# Fitting a nanobody to a DUF3795 domain-containing protein

How does a binder cover a nonpolar patch surrounded by charges of both signs? The helical site on this Lachnospiraceae DUF3795 domain-containing protein mixes isoleucine and leucine with arginine, aspartate and glutamate, whose charges are costly to bury without partners.

Target sequence: MKKAHQIGMKAYNAEQEEKARILDILLAGYNDGRKKTLFCVAVYLLDLQDLQAVLRQIEDRADLETLTLKEKSAFAAWLLKAAAAKNNIELKLRKKK

Starting nanobody: EVQLVESGGGLVQPGGSLRLSCAASGFDFDNSIMSWVRQAPGKGLEWVADIFIRTGKTHYVDSVKGRFTISRDNAKKSLYLQMNSLRAEDTAVYYCARMPSYYPEKITSRHRGQGTLVTVSS

This is the structural model for those sequences.
């Protein structure tokens, strides 16, 4: 007889593994050298469904292969910020002096 | 000038093993994410495994964890998939692919090779 909390922990662990794979894709494909903190924070704070939607929007872009890494990076960052804003989530990326 | 050439497929009985190879050229292999995707007869593409070539970090779809191992040889610019404990549902054409794709159905022919057929049958 399976226990509900054990099933819940397996689902949580699978979600975290999938989020880790999404982070690795973002860092390898869309980081122009200045997005590591943004991508890490976004993956930590956003739901898996929202992260998957961001990757869908990136990959649906017809001209993706013509973009520079800097342009790809800016687009990914913009989409993550938009997803966070829609969910009232603040991505803590800047410090004021 | 990107080329990806898969090999090593064949007919194998359930419980058997195969090792797939992929020869890569024409791109910056060392800084790539490489993957194996597969297409069963009459089905869409399914992601199987990926590897960050530079770090060796890997990910697997749950259905192959513990049975399949993705690896690479940076000097030979080659990607491998060791498939153990093969099952009938592993029957598919296997493609190696240059990732940046999270969604395997977005991989175009420019991002993958021609494939190698694996048939698992009694």
């Amino acid at each position: 007889m399976k226990k509900a909390h054990q099933i819940g922990m397996k689902a949580y662990n699978a979600e975290q593994e999938e989020k880790a794979r999404i982070l690795d894709i973002l860092l390898a494909g869309y980081n122009d050298g200045r997005k590591k903190t943004l991508f890490c924070v976004a993956v930590y704070l956003l739901d898996l469904q929202d992260l998957q939607a961001v990757l869908r929007q990136i990959e649906d872009r017809a001209d993706l292969e013509t973009l520079t890494l800097k342009e790809k990076s800016a687009f990914a960052a913009w989409l993550l910020k938009a997803a966070a804003a829609k969910n009232n989530i603040e991505l803590k990326l800047r410090k004021k002096k | 000038e990107v080329q990806l050439v898969e090999s090593g497929g064949g007919l194998v009985q359930p419980g058997g093993s195969l090792r797939l190879s992929c020869a890569a050229s024409g791109f910056d292999f060392d800084n790539s994410i490489m993957s194996w995707v597969r297409q069963a007869p009459g089905k869409g593409l399914e992601w199987v495994a990926d590897i960050f070539i530079r770090t060796g970090k890997t990910h697997y779809v749950d259905s192959v964890k513990g049975r399949f191992t993705i690896s690479r040889d940076n000097a030979k610019k080659s990607l491998y998939l060791q498939m153990n404990s093969l099952r009938a549902e592993d029957t598919a054409v296997y493609y190696c692919a240059r990732m940046p794709s999270y969604y395997p159905e977005k991989i175009t022919s420019r991002h993958r090779g021609q494939g190698t057929l694996v048939t698992v049958s009694s």

Every structure and every effect on binding described here is a computational prediction, not an experimental measurement. Each mutant is built from and compared with the baseline, the best design so far. Numbering is sequential along each chain, and residues belong to the nanobody unless marked as the target's.

## Mutant 1: Ser101His, Tyr102His, Tyr103Phe

Problem: What happens when three neighboring CDR3 positions receive new rings?

Solution: The model finds this mutant less likely to bind. In the baseline, Tyr102 hydrogen-bonds to target Glu18 and Gln52, Tyr103 bonds to that glutamine's backbone, and Ser101 grazes target Glu59. Losing the tyrosine hydroxyls may matter, but the mutant cannot be placed reliably.

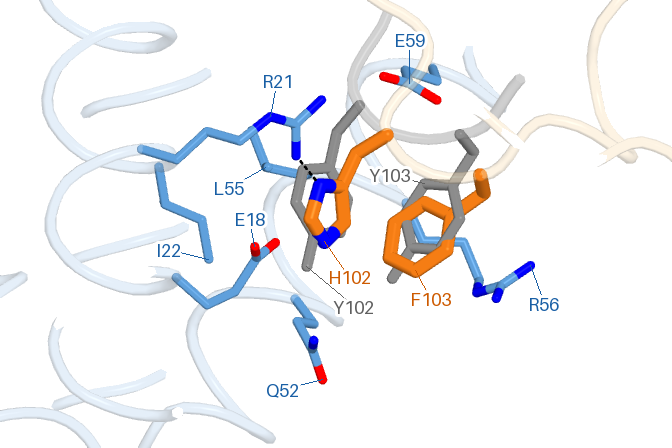
Tyr102His and Tyr103Phe near target Glu18, Gln52 and Leu55, with old side chains gray, new ones orange and target residues blue. In every panel, a dashed line is a polar contact in that particular model; the text counts only contacts that most of the models share.

## Mutant 2: Lys57Tyr, Tyr102Trp, Tyr103Glu

Problem: How do two new aromatics and an acid fare?

Solution: The predicted effect is strongly negative. The swaps remove the charge that pairs CDR2's Lys57 with target Asp24, enlarge residue 102, and replace the ring lying against target Leu55 and Arg56. No dependable pose emerges, and any of the three could be responsible.

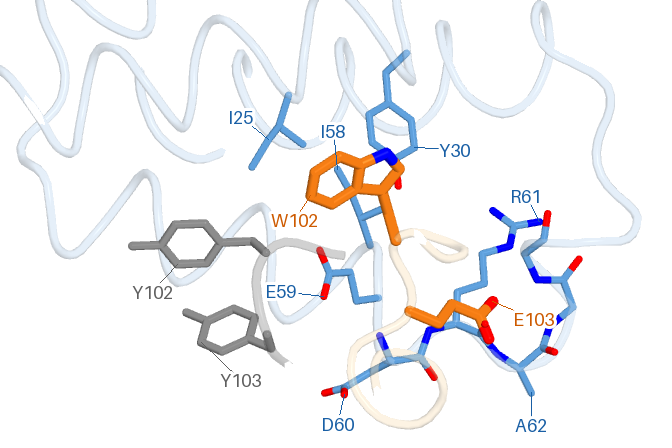
Tyr102Trp and Tyr103Glu laid onto the baseline's pose, with target Ile25, Glu59 and Asp60.

## Mutant 3: Lys57Phe, Tyr103Glu

Problem: What if positions 57 and 103 change while Tyr102 stays?

Solution: The calculation heavily disfavors the pair. Phenylalanine cannot form lysine's salt bridge to target Asp24, and Glu103 would bring negative charge near target Glu59. Both explanations are inferences, since the binding geometry is uncertain.

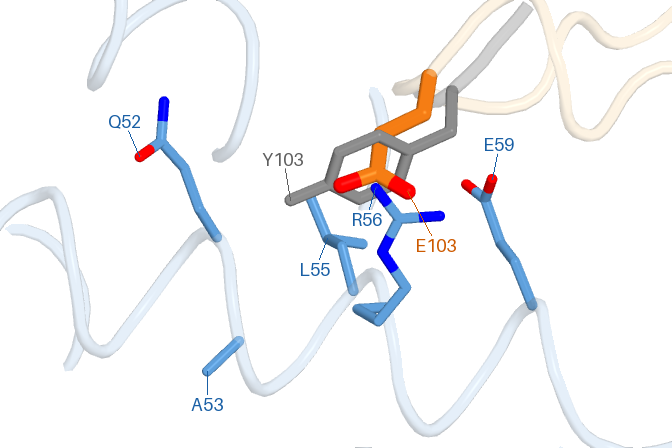
Tyr103Glu overlaid on the baseline's pose, beside target Leu55, Arg56 and Glu59.

## Mutant 4: Tyr102Phe

Problem: What does removing a single hydroxyl do?

Solution: By the model, binding becomes far less likely. Tyr102 nestles against target Arg21, Ile22, Ile25 and Leu55 while hydrogen-bonding to target Glu18 and Gln52. Phenylalanine keeps the ring yet yields no trustworthy placement, suggesting that the hydroxyl helps anchor the loop.

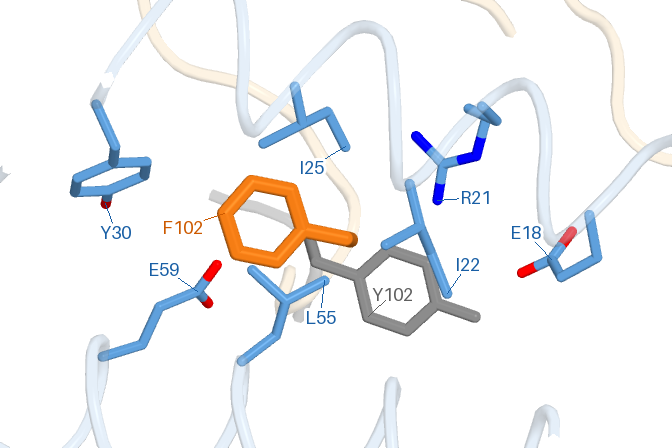
Tyr102Phe laid onto the baseline's pose, among target Glu18, Ile22, Ile25 and Leu55.

## Mutant 5: Glu105Arg, Arg110Tyr

Problem: What follows from reversing one CDR3 charge and neutralizing another?

Solution: The predicted effect is large and negative. The baseline pairs Glu105 with target Arg56, and Arg110 with target Glu65. Neither replacement can make the same salt bridge, a plausible cause, although the new contacts are unresolved.

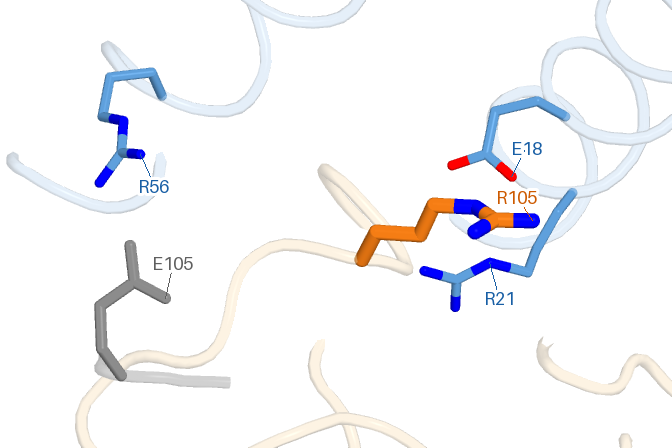
Glu105Arg overlaid on the baseline's pose, with target Glu18, Arg21 and Arg56.

## Mutant 6: Ser101Gly, Tyr103Arg

Problem: How does CDR3 respond to added flexibility and positive charge?

Solution: This mutant is strongly disfavored by the calculation and has no settled pose. Ser101 makes little contact, whereas Tyr103 rests on target Leu55 and Arg56. Arginine there might lose that packing and repel the target's arginine, though the swaps are not separated here.

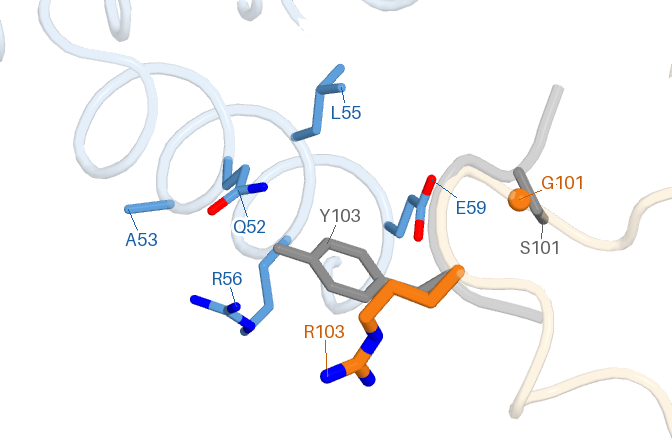
Tyr103Arg and Ser101Gly near target Leu55, Arg56 and Glu59.

## Mutant 7: Tyr102Phe, Tyr103Phe

Problem: What if both tyrosines become phenylalanine?

Solution: Binding is less likely, according to the model. Neither ring can now hydrogen-bond to target Gln52, and the link to target Glu18 also loses its hydroxyl. The penalty is milder than for Tyr102Phe alone, which remains unexplained without a reliable structure.

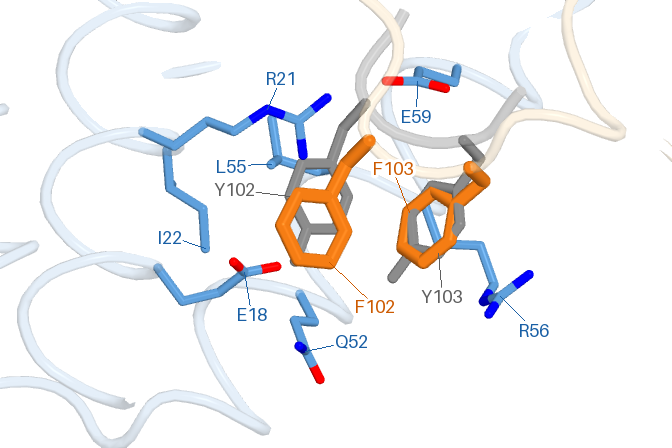
Tyr102Phe and Tyr103Phe with target Glu18, Gln52, Leu55 and Arg56.

## Mutant 8: Arg54Asp, Ser101Gly

Problem: What comes of a CDR2 charge reversal alongside glycine in CDR3?

Solution: The calculation strongly favors this mutant, which becomes the baseline. Residue 54 has no lasting target contact before or after, and Gly101 only brushes target Arg21, Ile25 and Glu59, whereas serine grazes just the last. These contacts do not explain the gain; overall charge or loop shape might.

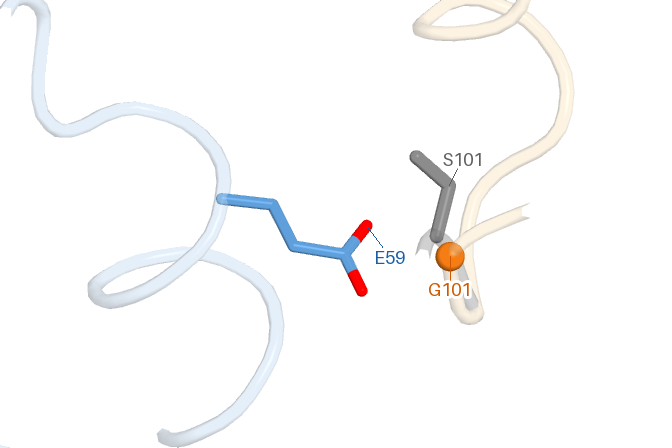
Ser101Gly beside target Glu59.

## Mutant 9: Asp50Pro, Gly101Tyr, Lys106Arg

Problem: How does proline in CDR2 combine with larger CDR3 side chains?

Solution: The predicted effect is negative. Tyr101 gains packing against target Glu59 and a hydrogen bond to target Glu65. However, Pro50 gives up the salt bridge to target Arg21, and Arg106 trades the one to target Asp60 for a hydrogen bond to target Glu59's backbone. The lost charge pairs may outweigh the additions.

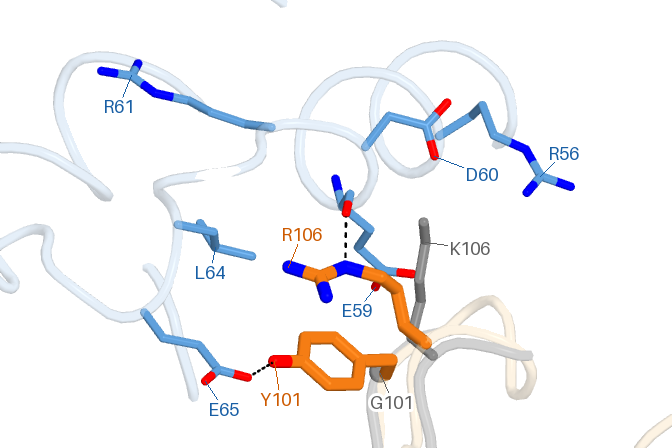
Lys106Arg and Gly101Tyr near target Glu59, Asp60 and Glu65.

## Mutant 10: Asp50Glu, Tyr103Arg, Lys106His

Problem: What do a longer acid, an arginine and a histidine do together?

Solution: The model makes binding much less likely. The swaps alter the salt-bridge partners of target Arg21 and Asp60 and remove the ring covering target Leu55. No firm pose results, but the parallel with mutant 6 casts suspicion on Tyr103Arg.

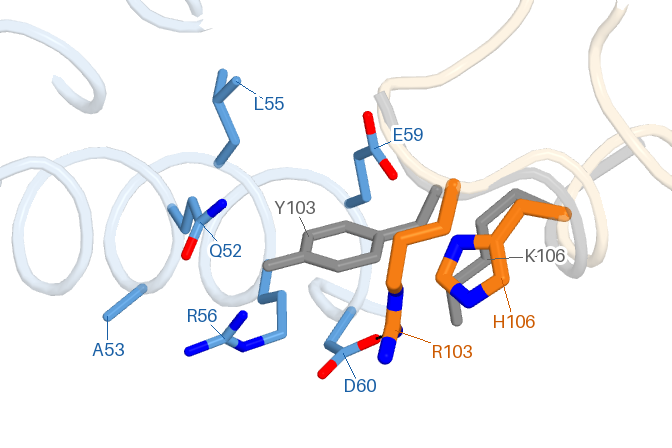
Tyr103Arg and Lys106His with target Leu55, Arg56 and Asp60.

## Mutant 11: Ile33Val, Gly101Tyr, Lys106His

Problem: What if CDR1 loses a little bulk while CDR3 gains rings?

Solution: The predicted effect is positive, and all three swaps enter the baseline. Val33 retreats to a glancing contact with target Ala28, and His106 holds target Asp60 by a hydrogen bond instead of a salt bridge. Tyr101 lies against target Glu59 and hydrogen-bonds to target Glu65, possibly contributing to the gain now that Asp50 is retained.

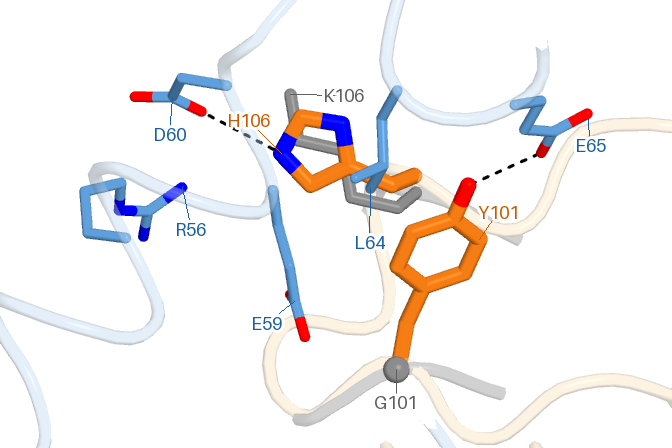
Lys106His and Gly101Tyr beside target Glu59, Asp60 and Glu65.

## Mutant 12: His106Lys

Problem: How does lysine compare with histidine when nothing else changes?

Solution: Lysine is favored by the calculation and is carried forward. Both residues sit against target Glu59 and Asp60, but lysine restores the salt bridge to the aspartate. Its full positive charge probably suits this acidic patch better than a mostly neutral histidine.

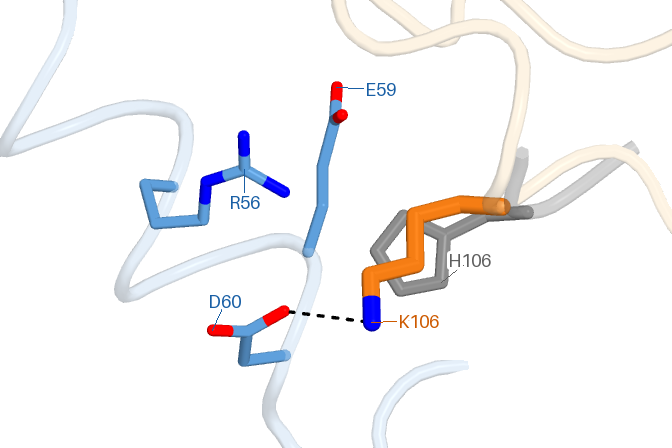
His106Lys near target Arg56, Glu59 and Asp60.

## Mutant 13: Tyr102Trp, Tyr103Lys, Arg110His

Problem: What results from enlarging a ring and relocating a positive charge?

Solution: This mutant is far less likely to bind, by the model. Trp102 keeps the hydrogen bond to target Glu18 but loses the one to target Gln52, along with packing against target Arg21 and Ile22. Lys103 leaves target Leu55 and pairs with target Asp60. That new pair apparently cannot compensate, especially as residue 110 releases target Glu65 and Glu105 loses its bridge to target Arg56.

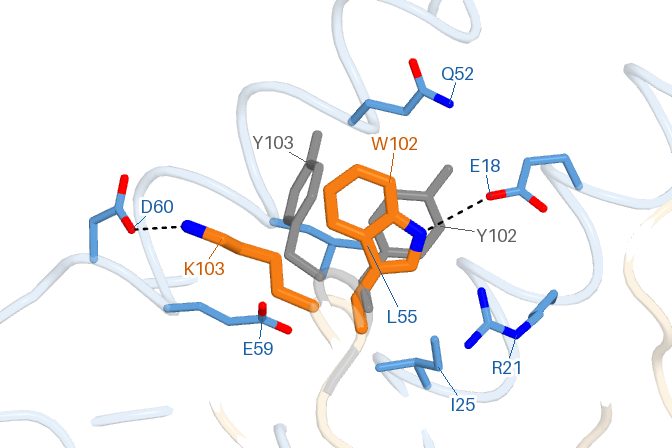
Tyr102Trp and Tyr103Lys among target Glu18, Gln52, Leu55 and Asp60.

## Mutant 14: Asp50Gly, Tyr101Asn, Glu105Arg

Problem: What happens when two acids are replaced and residue 101 shrinks?

Solution: The calculation sharply disfavors the combination and gives no credible placement. Target Arg21 and Arg56 lose their acidic partners, and asparagine may be too short to reach target Glu65 as tyrosine does. The individual costs are unknown.

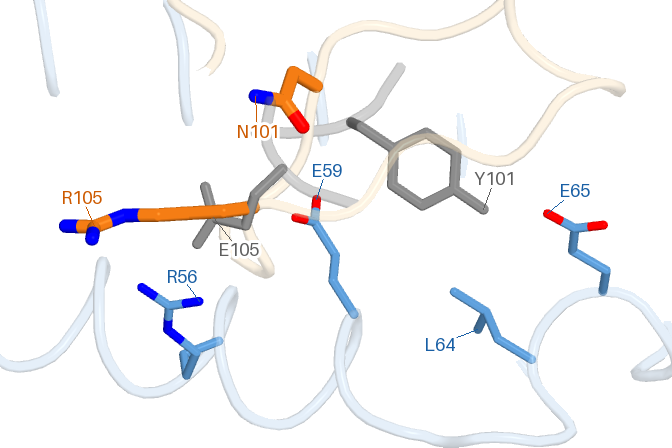
Tyr101Asn and Glu105Arg laid onto the baseline's pose, with target Arg56, Glu59 and Glu65.

## Mutant 15: Tyr101His, Tyr102Val

Problem: How do smaller side chains fare at these adjacent positions?

Solution: A strongly negative effect is predicted. His101 keeps a backbone hydrogen bond to target Arg21 but loses target Glu65. Val102 retains only packing against target Leu55 and a backbone bond to target Glu59. Tyr103 and Lys106 also shed contacts, suggesting that the replaced tyrosines help seat their neighbors.

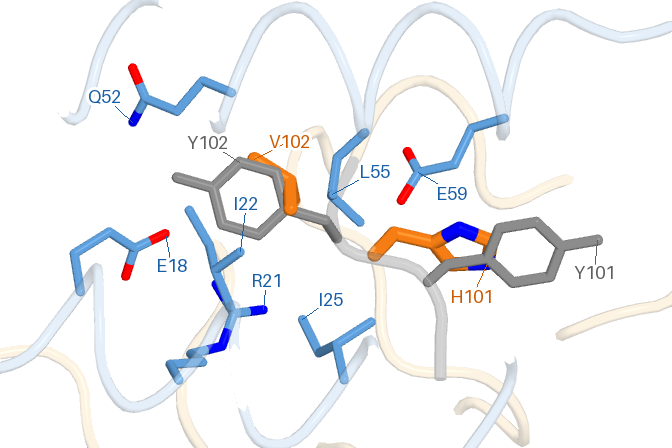
Tyr102Val and Tyr101His near target Arg21, Leu55 and Glu59.

## Mutant 16: Tyr101His, Tyr102Arg, Glu105Arg

Problem: How does a more basic CDR3 meet this acid-rich site?

Solution: The model rates binding as much less likely. Arg102 pairs with target Glu18 and Arg105 with target Asp60, but they approach the like charges of target Arg21 and Arg56, respectively. His101 merely skims target Glu59. The nanobody shifts and Asp50 loses its bridge to target Arg21, so the new pairs seem to come at the expense of the original fit.

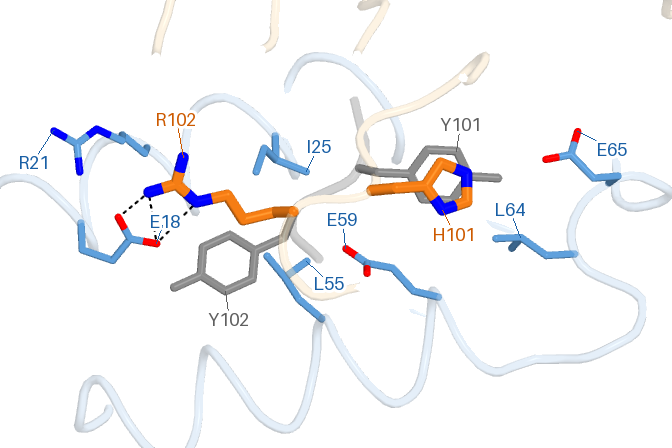
Tyr102Arg and Tyr101His with target Glu18, Arg21, Ile25 and Glu59.

## The resulting design

Mutant 12 is the best overall. It differs from the start by Ile33Val, Arg54Asp and Ser101Tyr, has a confidently predicted interface, and is modelled as far more likely to bind.

Final sequence: EVQLVESGGGLVQPGGSLRLSCAASGFDFDNSVMSWVRQAPGKGLEWVADIFIDTGKTHYVDSVKGRFTISRDNAKKSLYLQMNSLRAEDTAVYYCARMPYYYPEKITSRHRGQGTLVTVSS

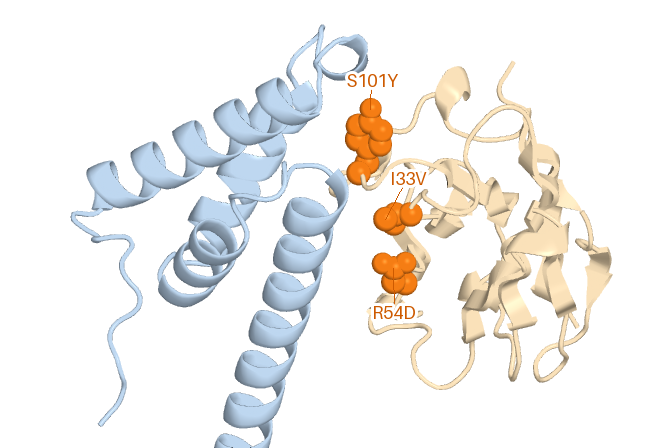
The final complex, with the target pale blue, the nanobody pale orange and side chains that differ from the start as orange spheres.

## What this target wants

The predictions favor tyrosines at 101, 102 and 103, each combining packing with hydrogen bonding. The evidence is clearest at 102, where removing just the hydroxyl is costly; the other two change only alongside further swaps. Phe52 and His59 add packing along the helix bearing target Asp24.

Around this core, the favored design matches charges: Asp50 with target Arg21, Glu105 with target Arg56, Lys57 with target Asp24, Lys65 with target Glu17, Lys106 with target Asp60, and Arg110 with target Glu65. Of these, only Lys106 is tested alone. Asp54 and Val33 accompany gains without an established role.

The predictions argue against replacing Tyr102, putting either charge at 103, or making combinations that strip the target's arginines of their acidic partners.